User: The target is a DUF433 domain-containing protein from Cyanobacteriota.

Target sequence: MRTKLHARTIQKTPGVCGGQARIRNTRIPVWTLVSFHQQGADSTELLRNYPSLIPADLDAAWAYYQENQTEIDQIIQDDLAHG

Starting antibody Fv, with its heavy chain (HC) and light chain (LC) each numbered sequentially: VH: QVQLQQSGAELARPGASVKLSCKASGYTFTSSLMQWLKQRPGQGLEWIGAINPKNDKTKFTQKFKDKATLTADKSSTTAYMQLSSLASEDSAVYYCARFSFKNFSLDYWGQGTTLTVSS VL: QAVVTQESALTTSPGETVTLTCRSSTGADTIFHLVNWVQEKPDHLFTGLIGGTSNRVPGVPARFSGSLIGDKAALIITGAQTEDEAIYFCALLLGLYAVFGGGTKLTVL

The predicted pose of the binder on its target:
Amino acid sequence: MRTKLHARTIQKTPGVCGGQARIRNTRIPVWTLVSFHQQGADSTELLRNYPSLIPADLDAAWAYYQENQTEIDQIIQDDLAHG
Amino acid sequence: QVQLQQSGAELARPGASVKLSCKASGYTFTSSLMQWLKQRPGQGLEWIGAINPKNDKTKFTQKFKDKATLTADKSSTTAYMQLSSLASEDSAVYYCARFSFKNFSLDYWGQGTTLTVSS
Amino acid sequence: QAVVTQESALTTSPGETVTLTCRSSTGADTIFHLVNWVQEKPDHLFTGLIGGTSNRVPGVPARFSGSLIGDKAALIITGAQTEDEAIYFCALLLGLYAVFGGGTKLTVL
């Protein structure tokens, strides 16, 4: 159930967000949410500033990160490096 | 009332280092990130990096990761940026700005510190 | 690498509504990444206006609002005042990293 729900909520589509994991059919990458969260943003702050998201979307992003840490950590690191 | 007070203008020679300061007041220093920005004459703003004063974690762009060092002193509520191996392209105005997660905003800015690097 | 584009200059009059725009070179990034608007007045006086694309910083006058219009972010000043003459920067937040536009010089005559 949880794995199937995460697959429906998290998508990778060639040509969208550089093919990176994103929330549903939005252009909100998982790595962006994880990056802000790691720096101290809580779920209330994230939902206020991403009004298209619901709490289940954040739960899916966190679960995706737990299962794909190397992928997401590398994207966060590479994005800052391209600065 | 939130205030960021930056250190005064700096004149430096190529190859030297400088340490710029940003004294924060009017809020809980560890509750927000401190970000640093560069503005060259006649140009826009360029993001350098950020520090979380709560845990001292830092992030930088690739351009600045070997140029800048960010630190924070909780007891004096002061953030610092050290710039090393100075060159003429480092001549700019440098700003500290508070990043608040409340509105995901750079809401309060220091007055800027002018750095001039000349031989 | 994304380039953030703003009008270089706009002119308005007191009481008029003026819209400043901000667009990423890829367009779509503007829609889905959070936008900041920052005001620069003479002598390097920077003030945050809008964060999270549409959330007004406390203390900022209600005439300032932020929104999305198509593939652009917009700063709307409803009923411009002479003291609104300034340079306005937008920044696109990519995680903690911010990409700034070149700024719009607003003249109020």
């Amino acid at each position: 159930m949880r794995t199937k729900l995460h697959a429906r909520t998290i998508q990778k589509t060639p040509g969208v967000c550089g093919g990176q994991a994103r929330i549903r059919n939005t252009r909100i990458p998982v790595w962006t949410l994880v990056s802000f969260h790691q720096q101290g943003a809580d779920s209330t702050e994230l939902l206020r500033n991403y009004p298209s998201l619901i709490p289940a979307d954040l739960d899916a992003a966190w679960a995706y990160y737990q299962e794909n840490q190397t992928e997401i950590d590398q994207i966060i690191q590479d994005d800052l490096a391209h600065g | 009332q939130v205030q960021l007070q930056q250190s005064g203008a700096e004149l430096a020679r190529p190859g030297a280092s400088v340490k710029l300061s940003c004294k924060a007041s009017g809020y809980t220093f560890t509750s927000s990130l401190m970000q640093w920005l560069k503005q060259r004459p006649g140009q826009g703003l360029e993001w350098i990096g950020a520090i979380n004063p709560k845990n001292d974690k830092t992030k930088f762009t690739q351009k600045f990761k070997d140029k800048a060092t960010l630190t924070a002193d909780k007891s004096s509520t002061t953030a610092y940026m050290q710039l090393s191996s100075l060159a003429s392209e480092d001549s700019a105005v440098y700003y500290c700005a508070r990043f608040s997660f409340k509105n995901f905003s750079l809401d309060y800015w220091g007055q800027g510190t002018t750095l001039t690097v000349s031989s | 690498q994304a380039v953030v584009t703003q009008e270089s200059a706009l002119t308005t009059s007191p009481g008029e509504t003026v819209t400043l725009t901000c667009r990423s070179s890829t367009g779509a990034d503007t829609i889905f990444h959070l936008v900041n608007w920052v005001q620069e007045k003479p002598d390097h006086l920077f003030t945050g206006l809008i964060g999270g694309t549409s959330n007004r910083v406390p203390g900022v006058p209600a005439r300032f609002s932020g929104s999305l219009i198509g593939d652009k972010a917009a700063l709307i000043i409803t009923g411009a005042q002479t003291e609104d003459e300034a340079i306005y920067f937008c920044a696109l937040l990519l995680g903690l990293y911010a990409v700034f536009g070149g700024g719009t010089k607003l003249t109020v005559l």

Advisor: All structures and binding effects here are computed predictions, and none is a measurement.

User: Would LC L34P/G52P strengthen the binder's grip on the target?

Advisor: No, predicted binding stays roughly where it was, so the starting design remains the parent. LC Pro34 keeps leucine's contact with target Tyr50 but loses Asn49, which LC Pro52 picks up. The exchange may simply balance out.

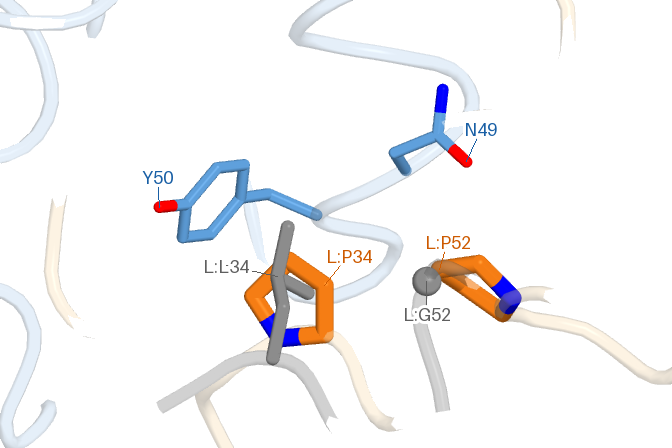
LC L34P/G52P beside target Asn49 and Tyr50, with old side chains gray, new ones orange and target residues blue. Each close-up shows one of several predicted models, with close polar atoms joined by dashes; some don't hold up in repeat predictions, and the text doesn't count them.

User: I need a binder at least as good as the parent. Does HC L33Y/LC G95W clear that bar?

Advisor: No, it is predicted to fall far short, with no reliable binding arrangement. HC Leu33 grazes target Gln39 in the parent, and LC Gly95 lies near target Trp31, Thr32, Ser35 and Phe36. There may be too little room for one or both rings.

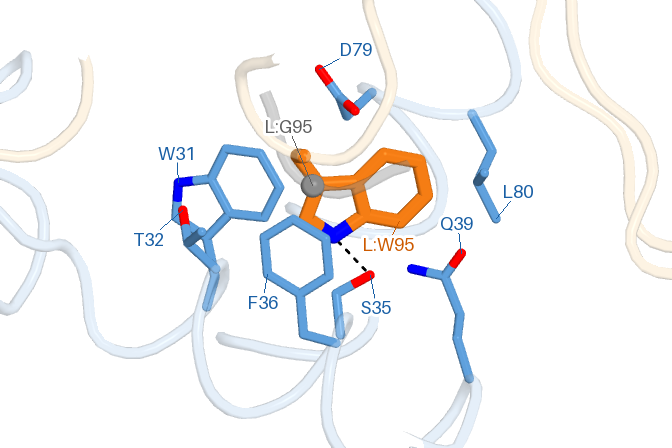
LC G95W with target Trp31, Thr32, Ser35 and Phe36.

User: Is HC F101N/LC N55V a favourable change?

Advisor: No, the prediction is unfavourable. HC Phe101, in CDR-H3, covers target Gln39, Gly40, Ala41 and Glu45. Asparagine hydrogen-bonds to the Gln39 backbone but packs only against Ala41. LC Val55 also cannot make the old hydrogen bond to target Asn49, so either mutation could be responsible.

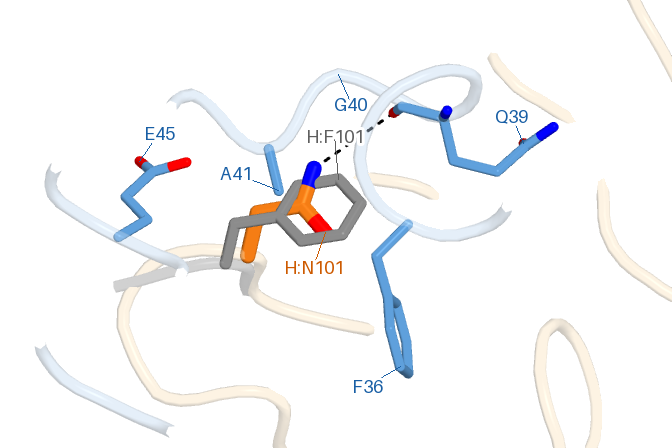
HC F101N with target Gln39, Gly40, Ala41 and Glu45.

User: Would HC K102R/LC F32W tighten the grip?

Advisor: Yes, it strengthens predicted binding and becomes the parent. The larger LC Trp32 keeps target Arg27 and reaches Cys17, while HC Phe101 gains target Phe36. HC Arg102 retains the backbone hydrogen bonds with target Arg48 and Asn49, though its positive charge sits near Arg48's. The extra packing may outweigh that repulsion.

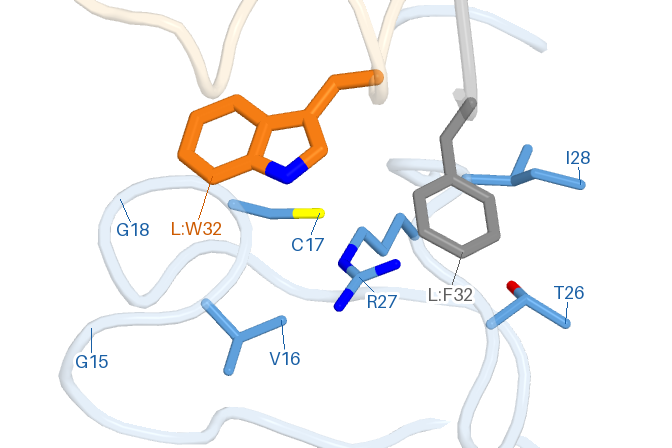
LC F32W with target Cys17, Thr26 and Arg27.

User: Does HC F101I/LC Y97D at least match this new parent?

Advisor: No, its predicted binding is far weaker. HC Ile101 keeps only target Gln39 and Ala41, suggesting that a branched side chain covers this patch less well than a flat ring. LC Asp97 loses tyrosine's contact with target Gly83. A new salt bridge between HC Lys59 and target Asp79 does not compensate.

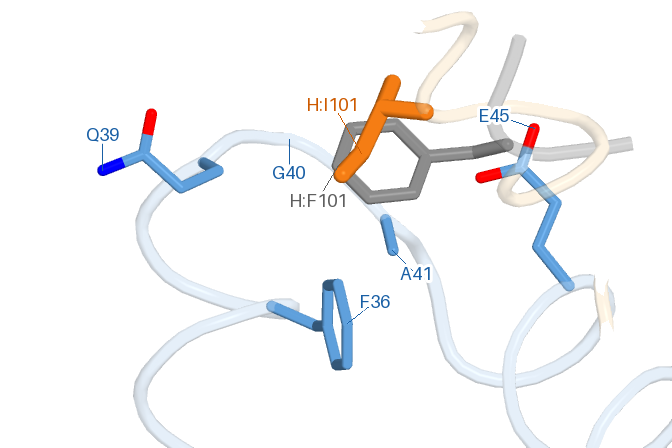
HC F101I with target Phe36, Gln39, Ala41 and Glu45.

User: Is HC L33M/N103S/LC N55P favourable for binding?

Advisor: No, it is predicted to be unfavourable. HC Met33 settles against target Gln39, and HC Ser103, like the asparagine before it, makes little contact. LC Pro55, in CDR-L2, loses the hydrogen bond to target Asn49. Valine does the same, which hints that this position needs a hydrogen-bonding side chain.

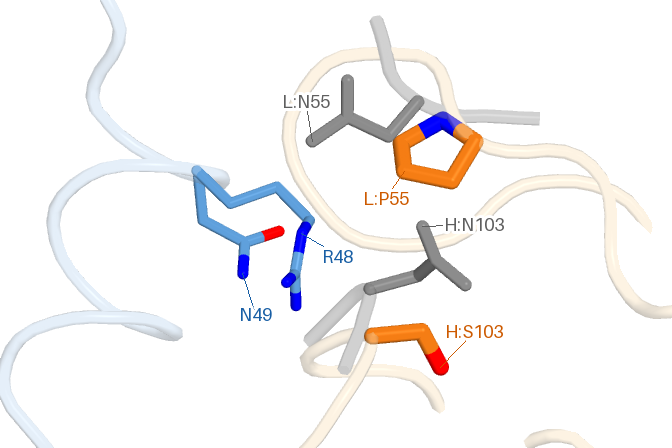
LC N55P/HC N103S with target Arg48 and Asn49.

User: Would LC L34Y/G51L strengthen the hold?

Advisor: No, the modelled grip weakens. LC Tyr34 keeps target Tyr50 but loses Asn49, and the framework residue LC Leu51 finds no lasting contact. The hydrogen bond from LC Asn55 to target Asn49 disappears too, perhaps because the added bulk disturbs its surroundings.

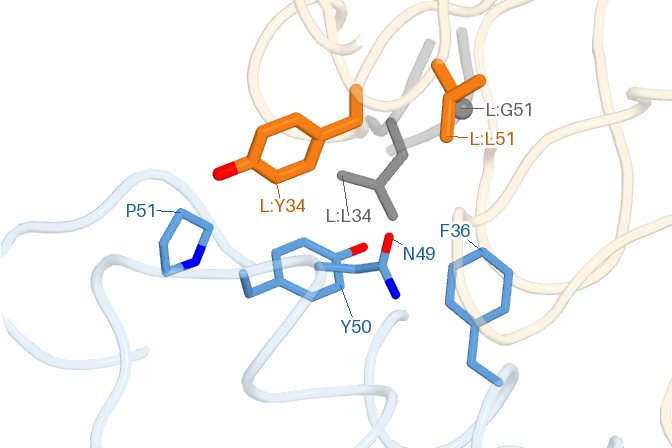
LC L34Y/G51L with target Asn49 and Tyr50.

User: Does HC F101E/F104R/LC W32Y meet the parent's standard?

Advisor: No, it is predicted to miss by a wide margin, and its placement on the target is uncertain. In the parent, HC Phe104 rests against target Phe36, Glu45, Leu46 and Asn49, next to HC Phe101's patch. Charges probably suit this partly hydrophobic surface poorly, although the smaller ring at LC 32 could also contribute.

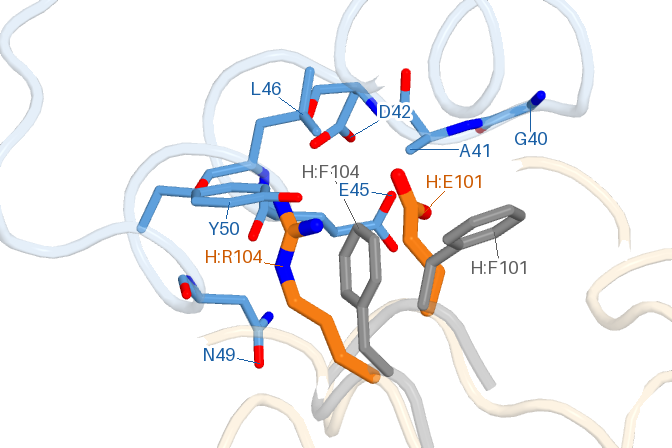
HC F101E/F104R, laid onto the parent's pose, with target Ala41, Glu45, Leu46 and Asn49.

User: Is HC N103H/F104N/LC W32N/L94D a helpful change?

Advisor: No, the prediction is strongly unfavourable, with no dependable complex. Small polar groups replace both HC Phe104 and LC Trp32, plausibly removing much of their packing. LC Asp94 also puts a negative charge where leucine lies near target Asp79. These effects cannot be separated from each other or from HC N103H.

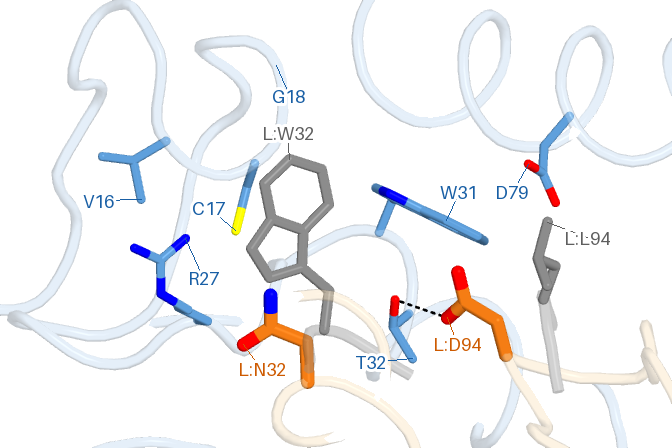
LC W32N/L94D with target Cys17, Arg27, Trp31 and Asp79.

User: Would HC F104L/LC L93I/L96F improve the grip?

Advisor: No, predicted binding is about level, and the parent stays. HC Leu104 holds target Phe36 and Asn49 but loses Glu45 and Leu46. LC Ile93 still touches target Phe36, while LC Phe96 keeps Gln39 and trades Phe36 for Leu80. All three remain hydrophobic, which may be why they are tolerated.

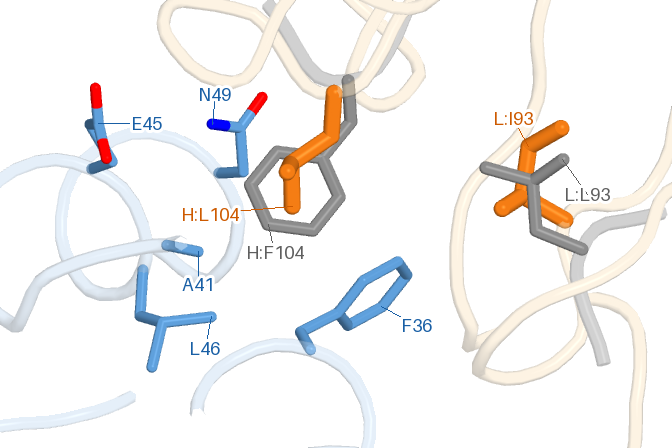
HC F104L/LC L93I with target Phe36, Glu45, Leu46 and Asn49.

User: Is HC F104W/LC L93M at least as good as the parent?

Advisor: No, it falls short in the prediction. HC Trp104 keeps the old contacts and adds target Ala41. However, LC Met93 and HC Phe101 lose their packing against target Phe36, and HC Arg102 loses its backbone hydrogen bond to target Asn49. The larger ring may gain surface at its neighbours' expense.

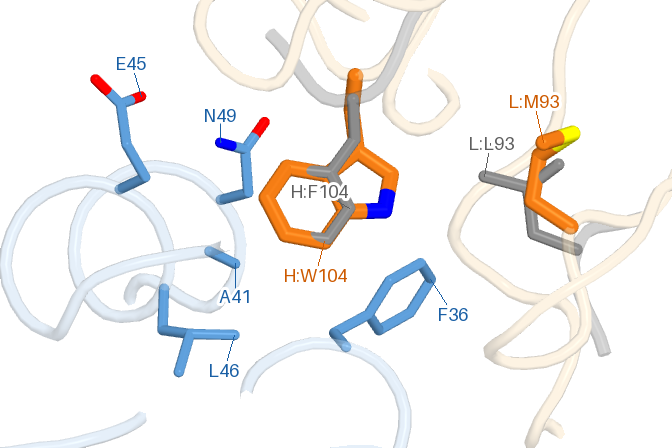
HC F104W/LC L93M with target Phe36, Ala41 and Asn49.

User: Does HC L33P/N52P/F101L/F104H favour binding?

Advisor: No, it is predicted to be very unfavourable, and the binder shifts position. HC Leu101 retains only target Phe36 and Gln39. HC His104 hydrogen-bonds to target Asn49 but gives up Glu45 and Leu46. Both prolines remain marginal contacts of target Gln39, though they could distort their loops.

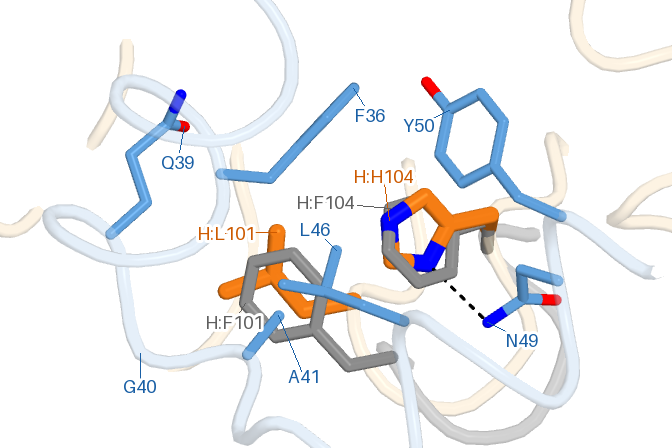
HC F101L/F104H with target Phe36, Gln39, Leu46 and Asn49.

User: Would HC F101Y/N103D/LC L96D strengthen binding?

Advisor: No, predicted binding weakens. HC Tyr101 preserves most of phenylalanine's contacts, but both it and LC Asp96 lose target Phe36, an aromatic surface that probably prefers nonpolar partners. HC Asp103 forms no salt bridge with nearby target Arg48 to offset this.

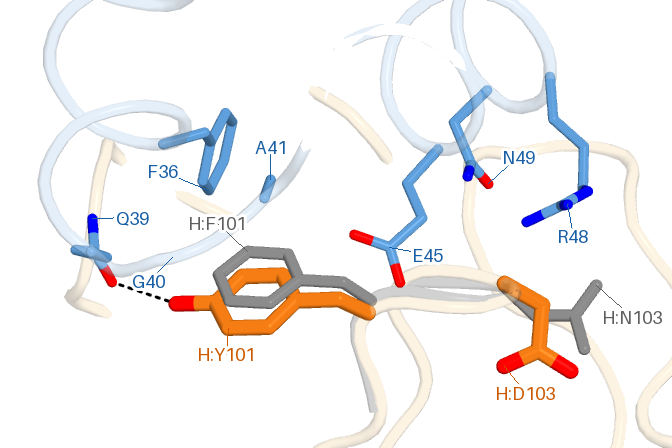
HC F101Y/N103D with target Phe36, Gln39, Arg48 and Asn49.

User: Does HC R102Q/F104T/LC I31A/G52T clear the parent's bar?

Advisor: No, it is computed to fall well below it. HC Gln102 packs against target Arg48 without the charge repulsion, but loses the backbone hydrogen bonds. HC Thr104 sheds target Glu45 and Leu46, and LC Ala31 only brushes target Arg27. Both threonines hydrogen-bond to target Asn49 while LC Asn55 stops doing so, and the new bonds apparently cannot cover the losses.

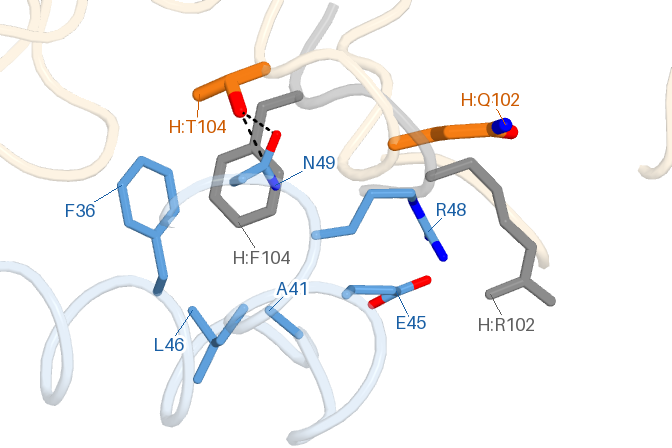
HC R102Q/F104T with target Phe36, Leu46, Arg48 and Asn49.

User: Is HC D56G/LC I31D/L34P/L96M a favourable set?

Advisor: Yes, it is predicted to be favourable and becomes the parent. HC position 56 has no stable contact before or after, and LC Asp31 loses isoleucine's packing against target Arg27. LC Pro34 keeps only target Tyr50, and LC Met96 only Gln39. HC Asn52 gains a hydrogen bond to target Gln39 and HC Phe99 meets target Phe36, but both also happen in the first round without benefit. The contacts do not explain this gain.

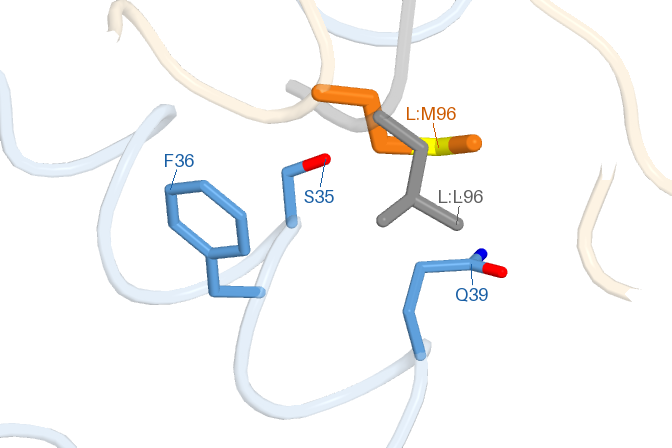
LC L96M with target Ser35, Phe36 and Gln39.

User: Would LC W32G/H33E/N55H strengthen this parent's grip?

Advisor: Yes, predicted binding strengthens, and this is the new parent. LC Gly32 gives up the tryptophan's packing, which in its parent spans target Thr26, Arg27, Ile28 and Ser52. But where histidine made little contact, LC Glu33 packs against and hydrogen-bonds to target Thr32 and Tyr50. Glycine may give CDR-L1 the freedom to place it there. LC His55 loses the bond to target Asn49, but keeps one to the Arg48 backbone and adds packing against that residue.

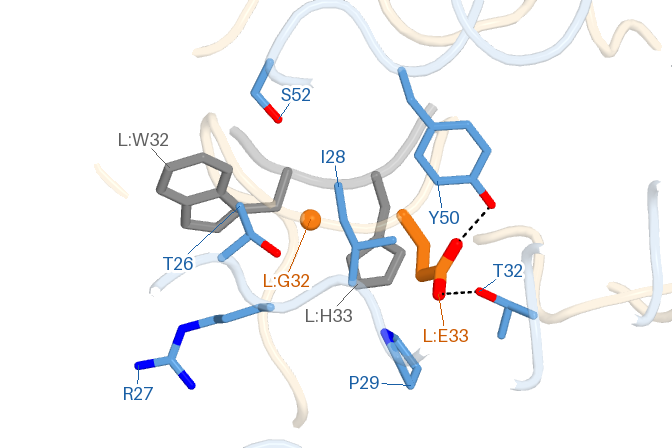
LC W32G/H33E with target Arg27, Ile28, Thr32 and Tyr50.

User: Is HC N55S/K57L at least the parent's equal?

Advisor: Yes, it roughly matches the parent's predicted binding, without replacing it. Both CDR-H2 positions only skim target Gln39 before and after, so their chemistry probably matters little.

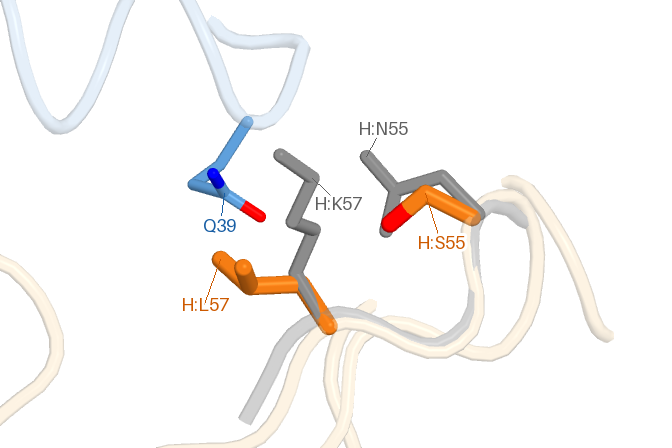
HC N55S/K57L with target Gln39.

User: Is HC R102S/LC G27R/P34L/G52L favourable?

Advisor: No, the prediction is sharply unfavourable, and the binder moves on the target. HC Ser102 loses the backbone hydrogen bonds with target Arg48 and Asn49, and LC His55 loses its bond to Arg48. LC Leu34 adds target Phe36, LC Leu52 packs against target Asn49, and LC Arg27 makes no stable contact. The extra packing seems not to repay the lost bonds.

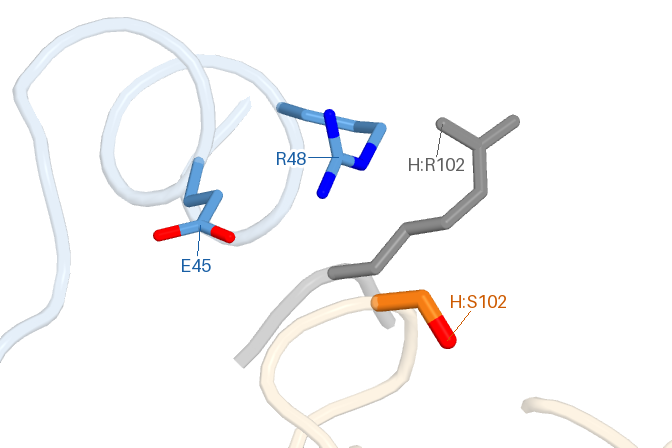
HC R102S with target Glu45 and Arg48.

User: Which design is best overall?

Advisor: The one from the LC W32G/H33E/N55H round. Relative to the start, it carries HC D56G/K102R and LC I31D/F32G/H33E/L34P/N55H/L96M. It is predicted to bind far better, with a confidently modelled interface.

Final sequence: VH: QVQLQQSGAELARPGASVKLSCKASGYTFTSSLMQWLKQRPGQGLEWIGAINPKNGKTKFTQKFKDKATLTADKSSTTAYMQLSSLASEDSAVYYCARFSFRNFSLDYWGQGTTLTVSS VL: QAVVTQESALTTSPGETVTLTCRSSTGADTDGEPVNWVQEKPDHLFTGLIGGTSHRVPGVPARFSGSLIGDKAALIITGAQTEDEAIYFCALLLGMYAVFGGGTKLTVL

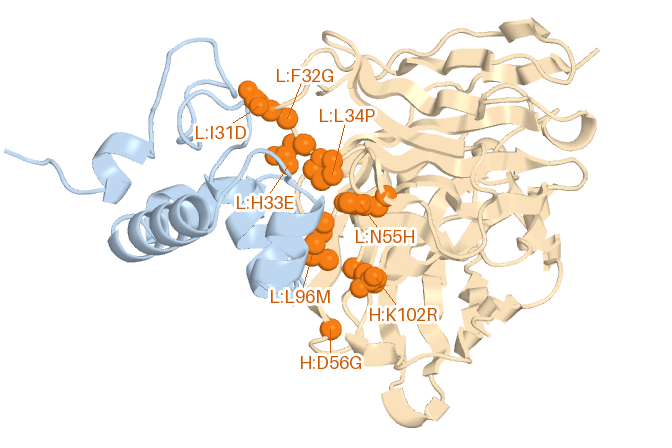
The whole final complex, with the target pale blue, the binder pale orange and side chains that differ from the start as orange spheres.

User: What does this target want from a binder?

Advisor: The predictions favour hydrophobic cover over target Phe36 and the Gln39 to Ala41 stretch, with hydrogen bonds around it. Every mutation comes with others, so individual preferences are inferences. Phenylalanine looks best at HC 101, and HC 104 suits phenylalanine or possibly leucine. HC Phe99 adds packing against target Phe36, and HC Asn52 and a nonpolar LC 96 engage target Gln39.

Target Arg48 and Asn49 favour arginine or lysine at HC 102, with its backbone bonds intact, and a hydrogen-bonding residue such as histidine at LC 55. Target Thr32 and Tyr50 suit LC Glu33, flanked by glycine and proline.

The predictions argue against replacing HC Phe101, putting small polar or charged residues at HC 104, and shortening HC 102. They also suggest caution with tryptophan at HC 104 or LC 95, where extra bulk may crowd the interface.